The target was L-rhamnose mutarotase from Propionibacteriaceae, possibly a single domain of it: MPRYCLRGQVRPDQVAEYRRVHTEVWPEMLAALRDAGWHDYSLYVGDDGVLVGFVSTDAGDDLDAIQRRVQGPVNDRWQRSVAALFASEGAPDQAWQVLPEVFHLD

The starting binder was this nanobody: EVQLQASGGGLVQAGGSLRLSCAASRSLLAGAPVGWYRQAPGKQRELVASIFSDGDTDYPDSVKGRFAISRDNAENTVYLQMNSLKPEDTAVYYCNTFLVFFWPFWGQGTQVTVSS

Here is the predicted structure of the unmutated complex.
């Protein structure tokens, strides 16, 4: 299964709220992610706001495909509900990246 | 990487109009929430228009009635029509969408300059 490593940034003064919001993700948003093919999706955020994520897809899928399939009314409502977290100043010039794998151990 | 490219900026006199375009290198904009933002020198980035998968739109009071966001899914493009422009609208304009739960990618914007 293809696996992606994602790196982004949250404002340090928003980390506590970021953590709180993601412990309360709506059941229907979770279902939308699963139905779109988001597998083993884990997010980590440090006190300095560094954000790291991992996600796997089915064979034949990729990050673009699962991102397209999650679009819809549920994701729209979710994005509206968290918009204030992501609109703020001081965001890095490169907000997030897909990082290449350097090493893997089975 | 998601790459969104804003274009269509330029110099315009107060009261004038401009239309900005936002295009992706892929069909990533189809149905995705898209926002237009602006940042003037020394100021924070602010949201000026949003469009969602159902075509619903939002605007702050500062631009409501003057700015209109629209989407052409056939061309995978989002537009921002800016009318009745004021010198206060002078800024670099960015369009964005984002991966679920991640910060929007800000890339290069397009400069809009409104002269009095």
């Amino acid at each position: 299964m293809p696996r992606y490593c994602l790196r982004g940034q949250v404002r340090p003064d928003q980390v506590a709220e970021y953590r709180r919001v993601h412990t309360e993700v709506w059941p229907e948003m979770l279902a939308a992610l699963r139905d779109a093919g988001w597998h083993d999706y884990s997010l980590y955020v440090g006190d300095d706001g560094v954000l790291v994520g991992f996600v796997s897809t089915d064979a034949g899928d990729d990050l673009d495909a699962i991102q397209r399939r999650v679009q819809g009314p549920v994701n729209d409502r979710w994005q509206r509900s968290v918009a204030a977290l992501f609109a703020s100043e001081g965001a890095p010039d490169q907000a997030w990246q897909v990082l290449p794998e350097v090493f893997h151990l089975d | 990487e998601v790459q969104l490219q804003a274009s269509g900026g330029g110099l315009v006199q107060a009261g004038g109009s401009l239309r900005l375009s936002c295009a992706a290198s892929r069909s990533l904009l189809a149905g995705a929430p898209v926002g237009w933002y602006r940042q003037a020198p020394g100021k924070q980035r602010e949201l000026v228009a949003s469009i969602f998968s159902d075509g619903d739109t939002d605007y702050p009071d500062s631009v409501k009635g003057r700015f209109a966001i629209s989407r052409d899914n056939a061309e995978n493009t989002v537009y921002l029509q800016m009318n009745s422009l004021k010198p206060e609208d002078t800024a670099v304009y960015y369009c964005n969408t984002f991966l679920v739960f991640f910060w929007p990618f800000w890339g290069q914007g397009t400069q809009v300059t409104v002269s009095s």

Residues are numbered sequentially along each chain, without an antibody numbering scheme. All structures here were computed, and every outcome reflects a prediction about the interface rather than a measured affinity.

The site centered on a largely hydrophobic pocket. In the starting model, the binder's CDR3 loop reached in with L99, V100, F101 and F102, meeting target helix residues such as H22, L33 and W78 and strand residues such as L6, L43 and L51. The rim was more polar: CDR1 touched target D64 and Q79, while CDR2 lay against target D76 and R80. Each trial made one or more swaps in the running best, and these were carried forward only if they improved on it.

In trial 1, D54P/F101W was predicted to weaken binding. Binder D54 had sat near the like-charged target D76, and F101 had nestled among target H22, V25, L33, Y41, L43 and W78. The variant could not be placed reliably. Tryptophan may have crowded the pocket, or proline may have distorted CDR2.

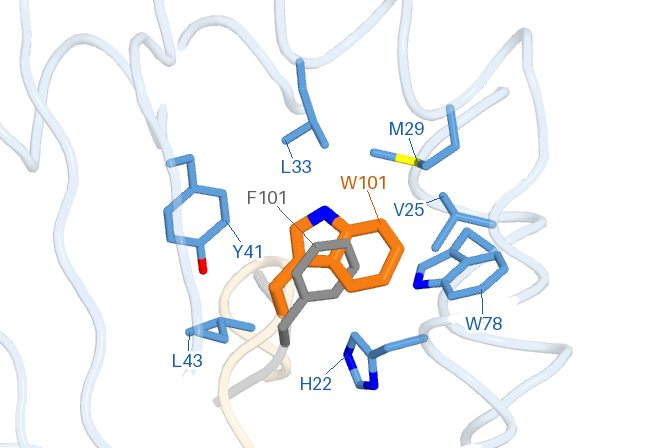
F101W is shown near target H22, L33, Y41 and W78, with the old side chain gray, the new one orange and target residues blue. Each close-up shows one of several predicted models, with close polar atoms joined by dashes; the text follows the consensus of the predictions, so the two can differ.

Predicted binding after F52Y/F101Y, in trial 2, was about the same. Binder Y52 kept the contacts with target D76 and R80. Y101 retained the backbone hydrogen bond to target Y18 but moved from H22 and W78 toward L6 and W96, perhaps because its hydroxyl suited the original spot poorly. New framework contacts with target G90 and P92 may have offset losses along CDR3.

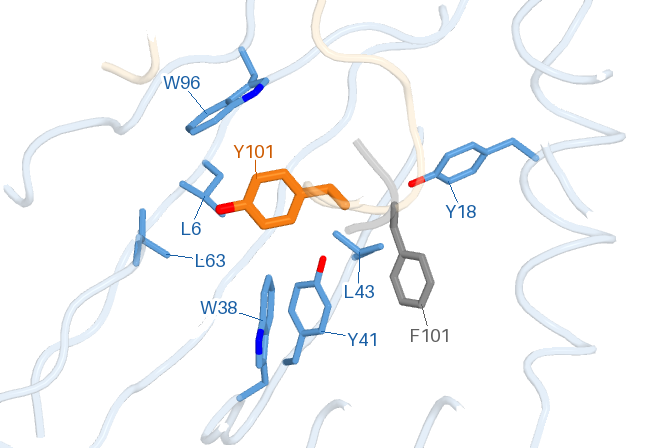
F101Y is shown with target L6, Y18, Y41, L43 and W96.

Computationally, the binder carrying F52W in trial 3 compared favorably with the running best. This CDR2 side chain still lay against target D76 and R80 and now also reached Q79. The broader indole ring plausibly covered more of that helix face. W52 was carried forward.

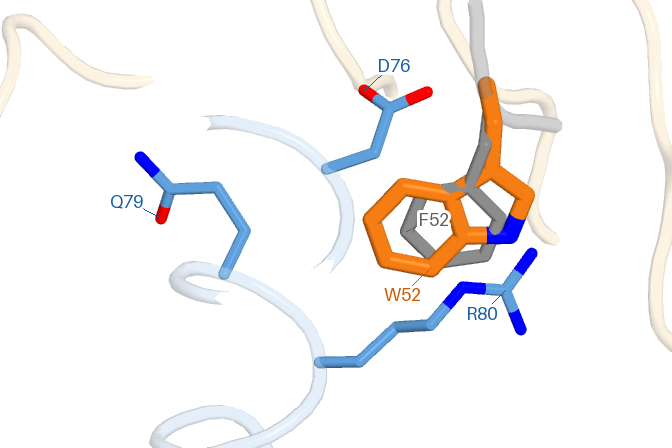
F52W is shown beside target D76, Q79 and R80.

What V100L did in trial 4 was weaken predicted binding. Binder V100 had fitted against target L33, W38 and V70, with a backbone hydrogen bond to Y41. Leucine lost these contacts and only grazed target Q79 and W96, while binder L99 lost L6 and W38. Equally greasy but differently branched, leucine apparently unseated this stretch of loop.

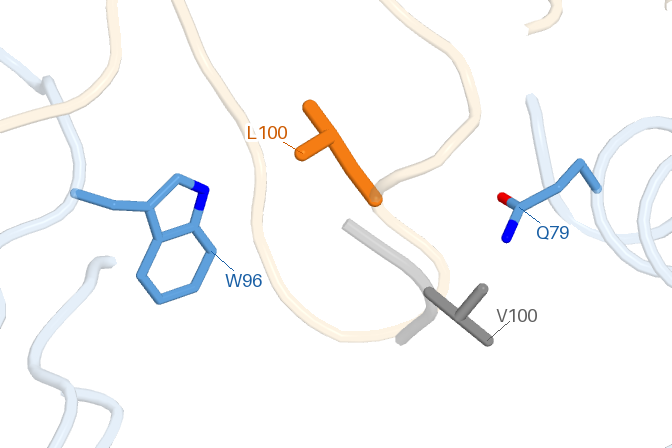
V100L is shown near target Q79 and W96, with the old binder laid onto the new pose.

In trial 5, our screen predicted weaker binding for D56T/F101R. Binder T56 traded a salt bridge with target R80 for a hydrogen bond. R101 gave up phenylalanine's extensive packing, merely brushing target Y18, Y41 and W96, and the binder shifted. Burying a charge among hydrophobic residues is costly, although either swap could have contributed.

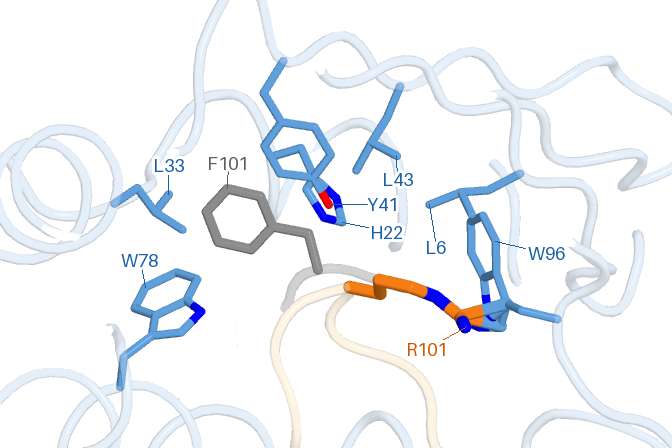
F101R is shown with target H22, L33, Y41, L43 and W78.

Binding after P33H/V100Y, in trial 6, was computed to be much the same. In CDR1, H33 made only glancing contact with target Q79, where proline had packed. Binder Y100 kept the backbone bond to target Y41, added one to Q67, and reached L6, L63 and W96 as L99 lost contacts. A large residue could thus be accommodated at 100, seemingly by rearranging the loop.

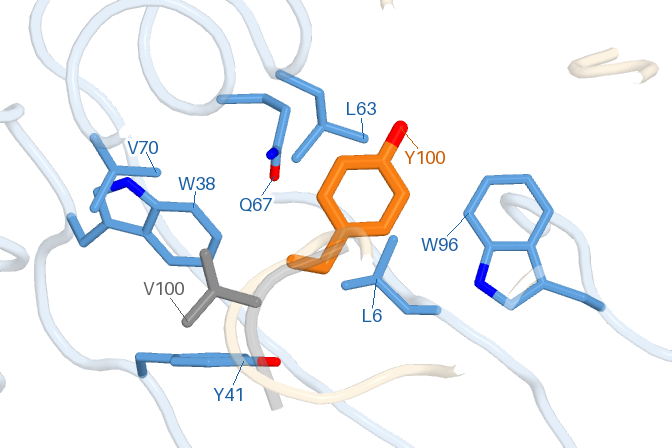
V100Y is shown among target L6, W38, L63, Q67 and W96.

In trial 7, the binder carrying L99M/P104L was modelled as binding comparably to the running best. Binder M99 held target Q67 and W96 but let go of L6 and W38, and L104 lay on target W96 instead of F86. Both side chains remained hydrophobic, but the contacts do not explain why the losses cost so little.

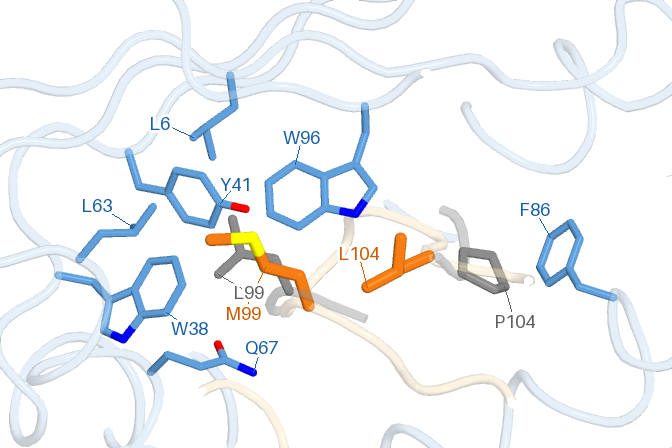
L99M and P104L are shown with target L6, W38, Q67, F86 and W96.

The predicted effect of F101A/F102V in trial 8 was to weaken binding greatly. Binder F101 had filled the pocket by target H22 and W78, and F102 had covered the strands at L6, R7, G8, L43 and L51. No dependable pose emerged. Shrinking both probably removed too much of the hydrophobic core.

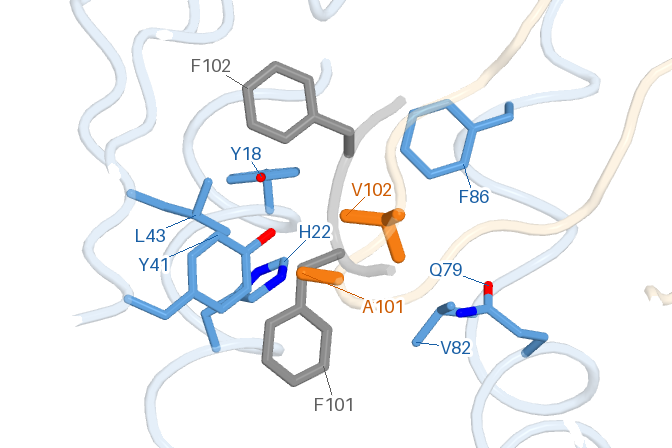
F101A and F102V are shown near target Y18, H22, Y41, L43 and F86.

In trial 9, S53Q/F101Y was predicted to weaken binding severely. Binder S53 had sat against target G72 and hydrogen-bonded to D76; with it and the pocket-filling F101 replaced, the model found no convincing placement. Since Y101 had been tolerated in trial 2, suspicion fell on the longer glutamine, though the accompanying residues differed.

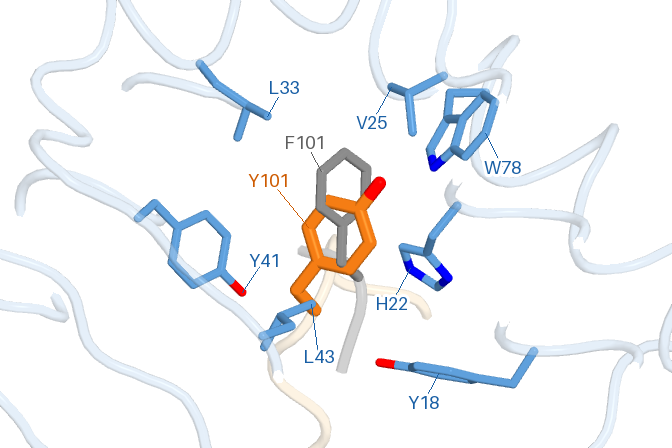
F101Y is shown with target Y18, H22, L33, Y41 and W78.

Predicted binding after V100P/W103G, in trial 10, was essentially unchanged. Binder P100 preserved valine's contacts and added target M29, as might suit another compact, nonpolar residue. G103 abandoned tryptophan's packing on target Q9, V10, Y18 and F86, among others. Either that broad contact contributed little or gains elsewhere masked its loss.

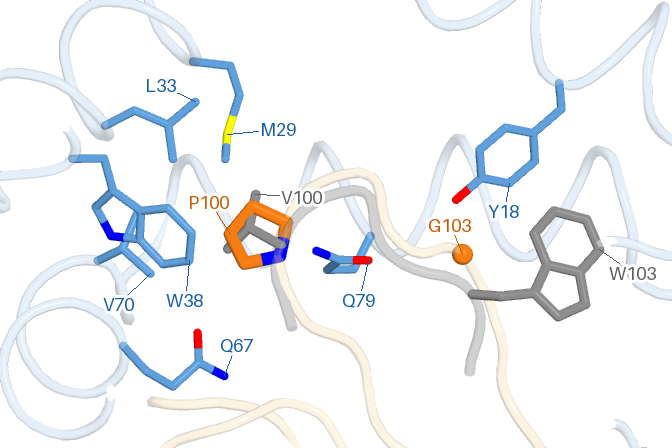
V100P and W103G are shown with target Y18, M29, L33, W38 and V70.

Computationally, D58E/F101L in trial 11 outperformed the running best. In CDR2, E58 maintained the salt bridge with target R80. Binder L101 packed less widely than phenylalanine but kept target V25, L33, Y41 and W78, and its backbone now bonded to H22 as well as Y18. Its neighbors V100 and F102 gained backbone bonds to target Q67 and Y18. Leucine may have let the loop settle better, although neither swap was tested alone. Both were kept.

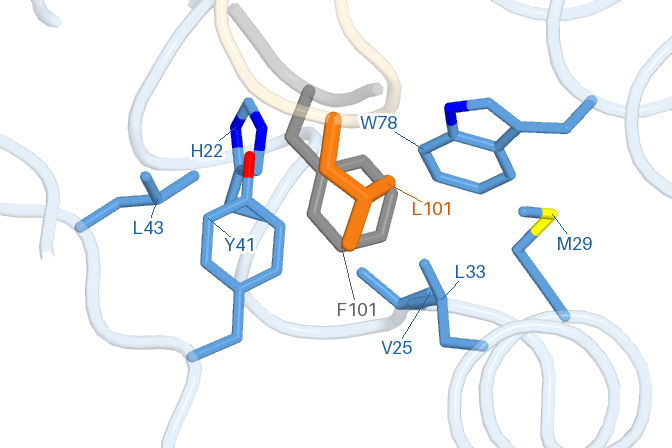
F101L is shown among target H22, V25, L33, Y41 and W78.

What F98I/F105Q did in trial 12 was strengthen predicted binding. In CDR3, I98 kept the backbone bond to target Q67 and the packing on Q79, and added F86. Q105 gave up target A95 but stayed against W96 and hydrogen-bonded to its backbone, something a phenylalanine side chain cannot do. Either change could have helped, and the pair joined the running best.

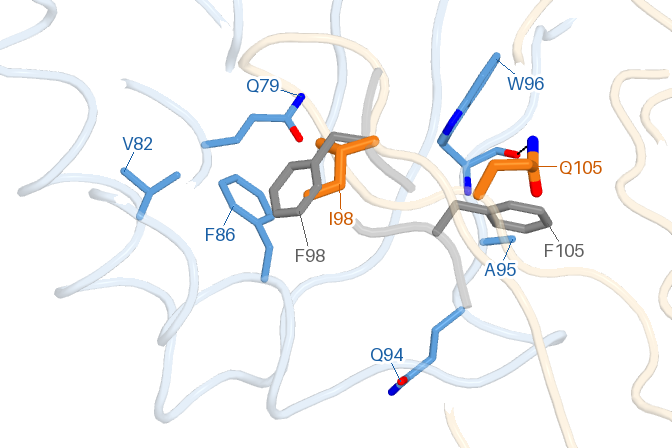
F98I and F105Q are shown with target Q79, F86, A95 and W96.

In trial 13, the screen predicted that F102W would weaken binding sharply. Binder F102 had rested on target L6, R7, L43, L51, V52 and W96, with a backbone bond to Y18. Tryptophan only skimmed target Y18, H22 and Y41, and binder I98 and L99 also lost contacts. This lone swap suggested that the space over the strands could not take the larger ring.

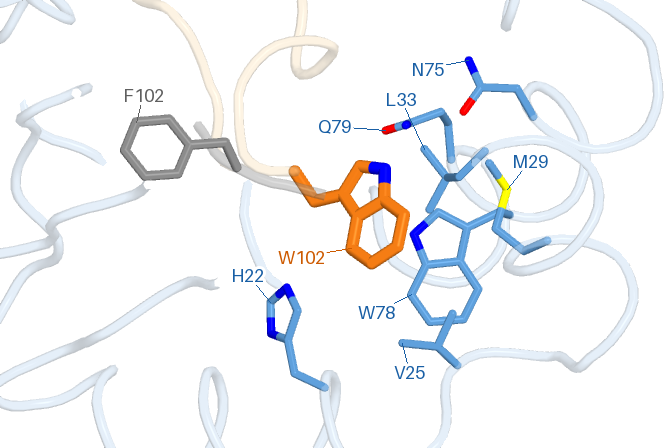
F102W is shown near target H22, V25, L33 and W78.

Binding after A32G/W103G, in trial 14, was expected to be about the same. In CDR1, G32 largely lost contact with target Q71. Binder G103 surrendered hydrogen bonds to the backbone of target Q9 and Q94, along with wide packing. The contacts do not explain this tolerance, but it echoed trial 10: a heavily contacting residue need not be essential.

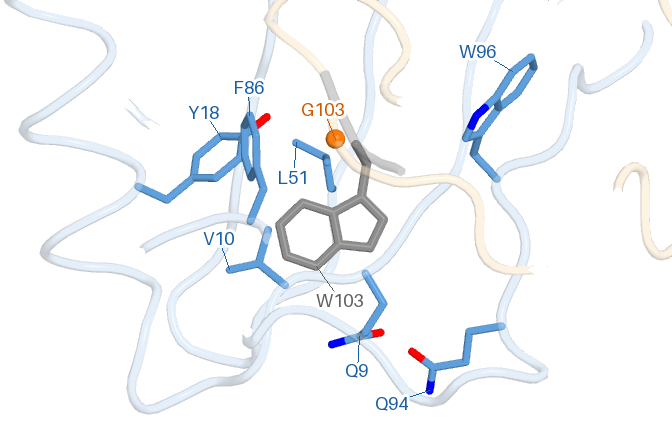
W103G is shown with target Q9, V10, F86, Q94 and W96.

In trial 15, the binder carrying G31N/V100P compared unfavorably with the running best in predicted binding. In CDR1, N31 gained packing on target Q71 while A32 lost it. Binder P100 kept target W38 and Y41 but lost L33, V70 and the backbone bond to Q67. Proline has no amide hydrogen to donate, which may have mattered more here than in trial 10, before valine had gained that bond. N31 could also have been responsible.

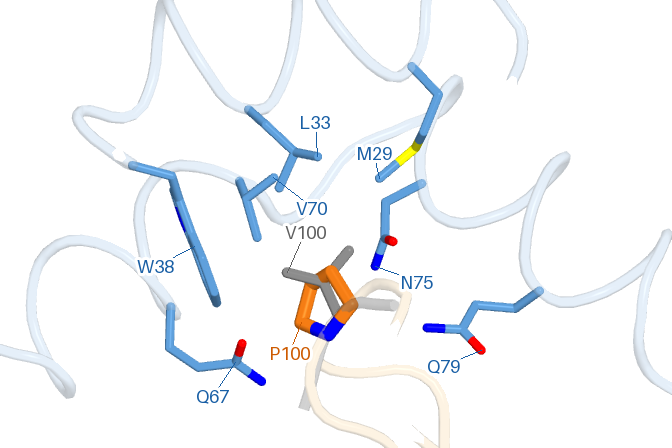
V100P is shown with target L33, W38, Q67 and V70.

The computed effect of D54E/L101V in trial 16 was to weaken binding greatly. Binder E54, still acidic, hardly reached target P73 and D76. V101 lost leucine's backbone bonds to target Y18 and H22 and touched the pocket only lightly, and the binder moved. Valine was probably too short to fill the space, though its effect was not isolated.

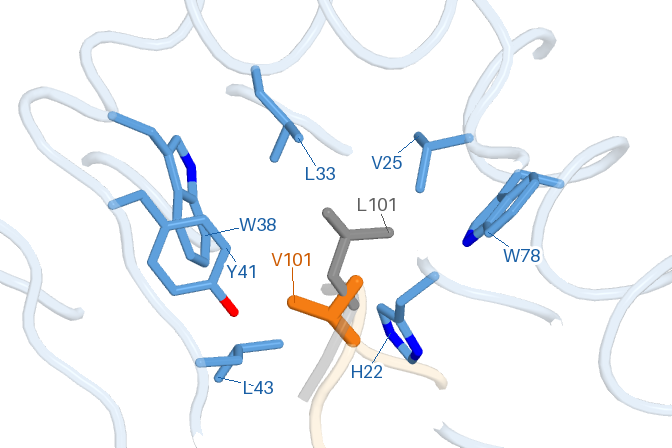
L101V is shown near target H22, V25, L33, Y41 and W78.

In trial 17, R26T/I98L was predicted to weaken binding. Binder L98 reproduced isoleucine's contacts with target Q67, Q79 and F86. In CDR1, the short, neutral T26 could not replace arginine's salt bridge with target D64, making that loss the likelier cause.

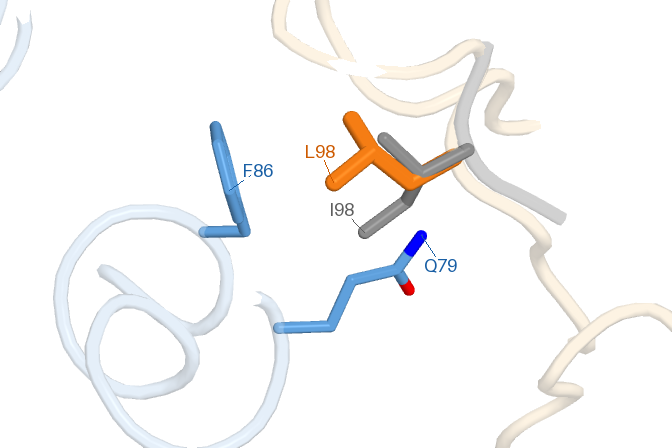
I98L is shown beside target Q79 and F86.

Predicted binding after R26N/V100Q, in trial 18, was far weaker, and the pose was left uncertain. The swaps removed the charge that paired with target D64 and put a polar amide where valine had met target L33, W38 and V70. Both changes looked chemically costly, and their effects could not be separated.

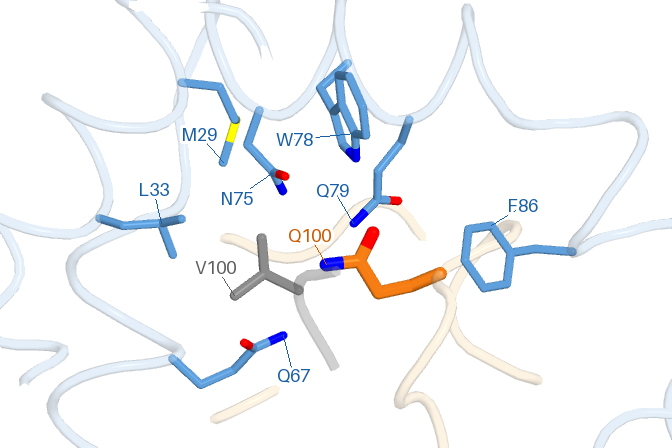
V100Q is shown near target M29, L33, Q67 and W78, with the variant laid onto the earlier design's pose.

Computationally, the binder carrying A32G in trial 19 bound comparably to the running best. Without its methyl group, this CDR1 residue scarcely met target Q71, and binder S53 lost its packing on target G72. These rim contacts seemed dispensable, consistent with trial 14.

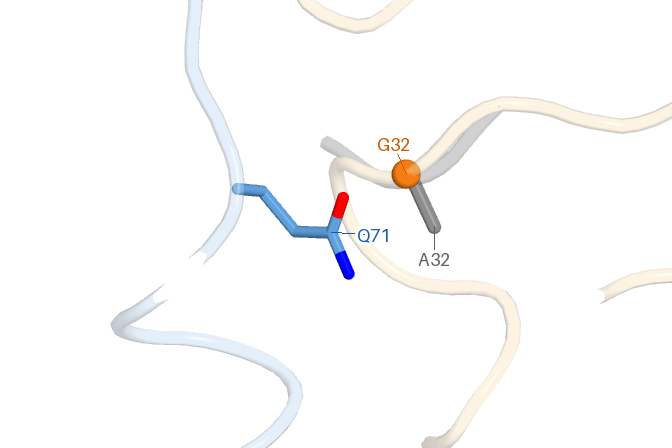
A32G is shown beside target Q71.

The best design overall came from trial 12 and carried F52W/D58E/F98I/F101L/F105Q. It was predicted to bind far better than the starting nanobody, with a confidently modelled interface.

Its sequence was: EVQLQASGGGLVQAGGSLRLSCAASRSLLAGAPVGWYRQAPGKQRELVASIWSDGDTEYPDSVKGRFAISRDNAENTVYLQMNSLKPEDTAVYYCNTILVLFWPQWGQGTQVTVSS

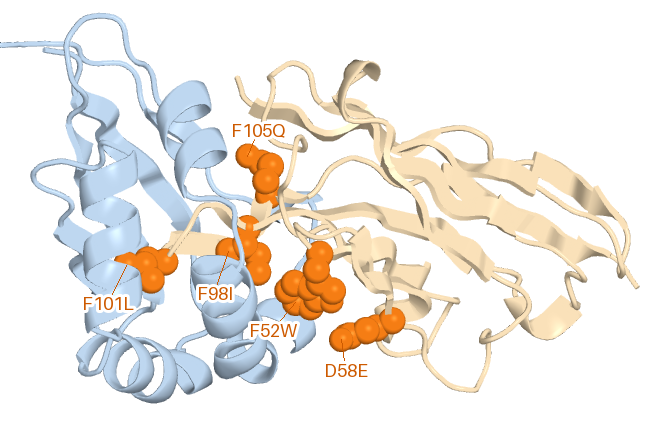
The final complex is shown with the target pale blue, the binder pale orange and the side chains that differ from the start as orange spheres.

For this target, the predictions favored a closely fitted hydrophobic CDR3 tip, with backbone hydrogen bonds to target Y18, H22, Y41 and Q67. Binder positions 100 to 102 appeared to carry the interface: valine at 100 against target L33, W38 and V70, leucine at 101 against V25, L33, Y41 and W78, and phenylalanine at 102 over L6, L43 and L51. Around them, the best design had aliphatic residues at 98 and 99, and glutamine at 105 bonding to the backbone of target W96.

At the rim, the predictions favored tryptophan at binder 52 and were consistent with a small hydrogen-bonding residue at 53, arginine at 26 facing target D64, and acidic residues at 56 and 58 facing target R80. Binder positions 32 and 103 tolerated glycine.

The clearest swaps to avoid were leucine at 100 and tryptophan at 102, each unfavorable alone. Paired swaps also argued, less firmly, against glutamine at 53 or 100, valine at 102, and alanine, valine, arginine or tryptophan at 101. Inside the pocket, the predictions favored matching the shape over adding bulk.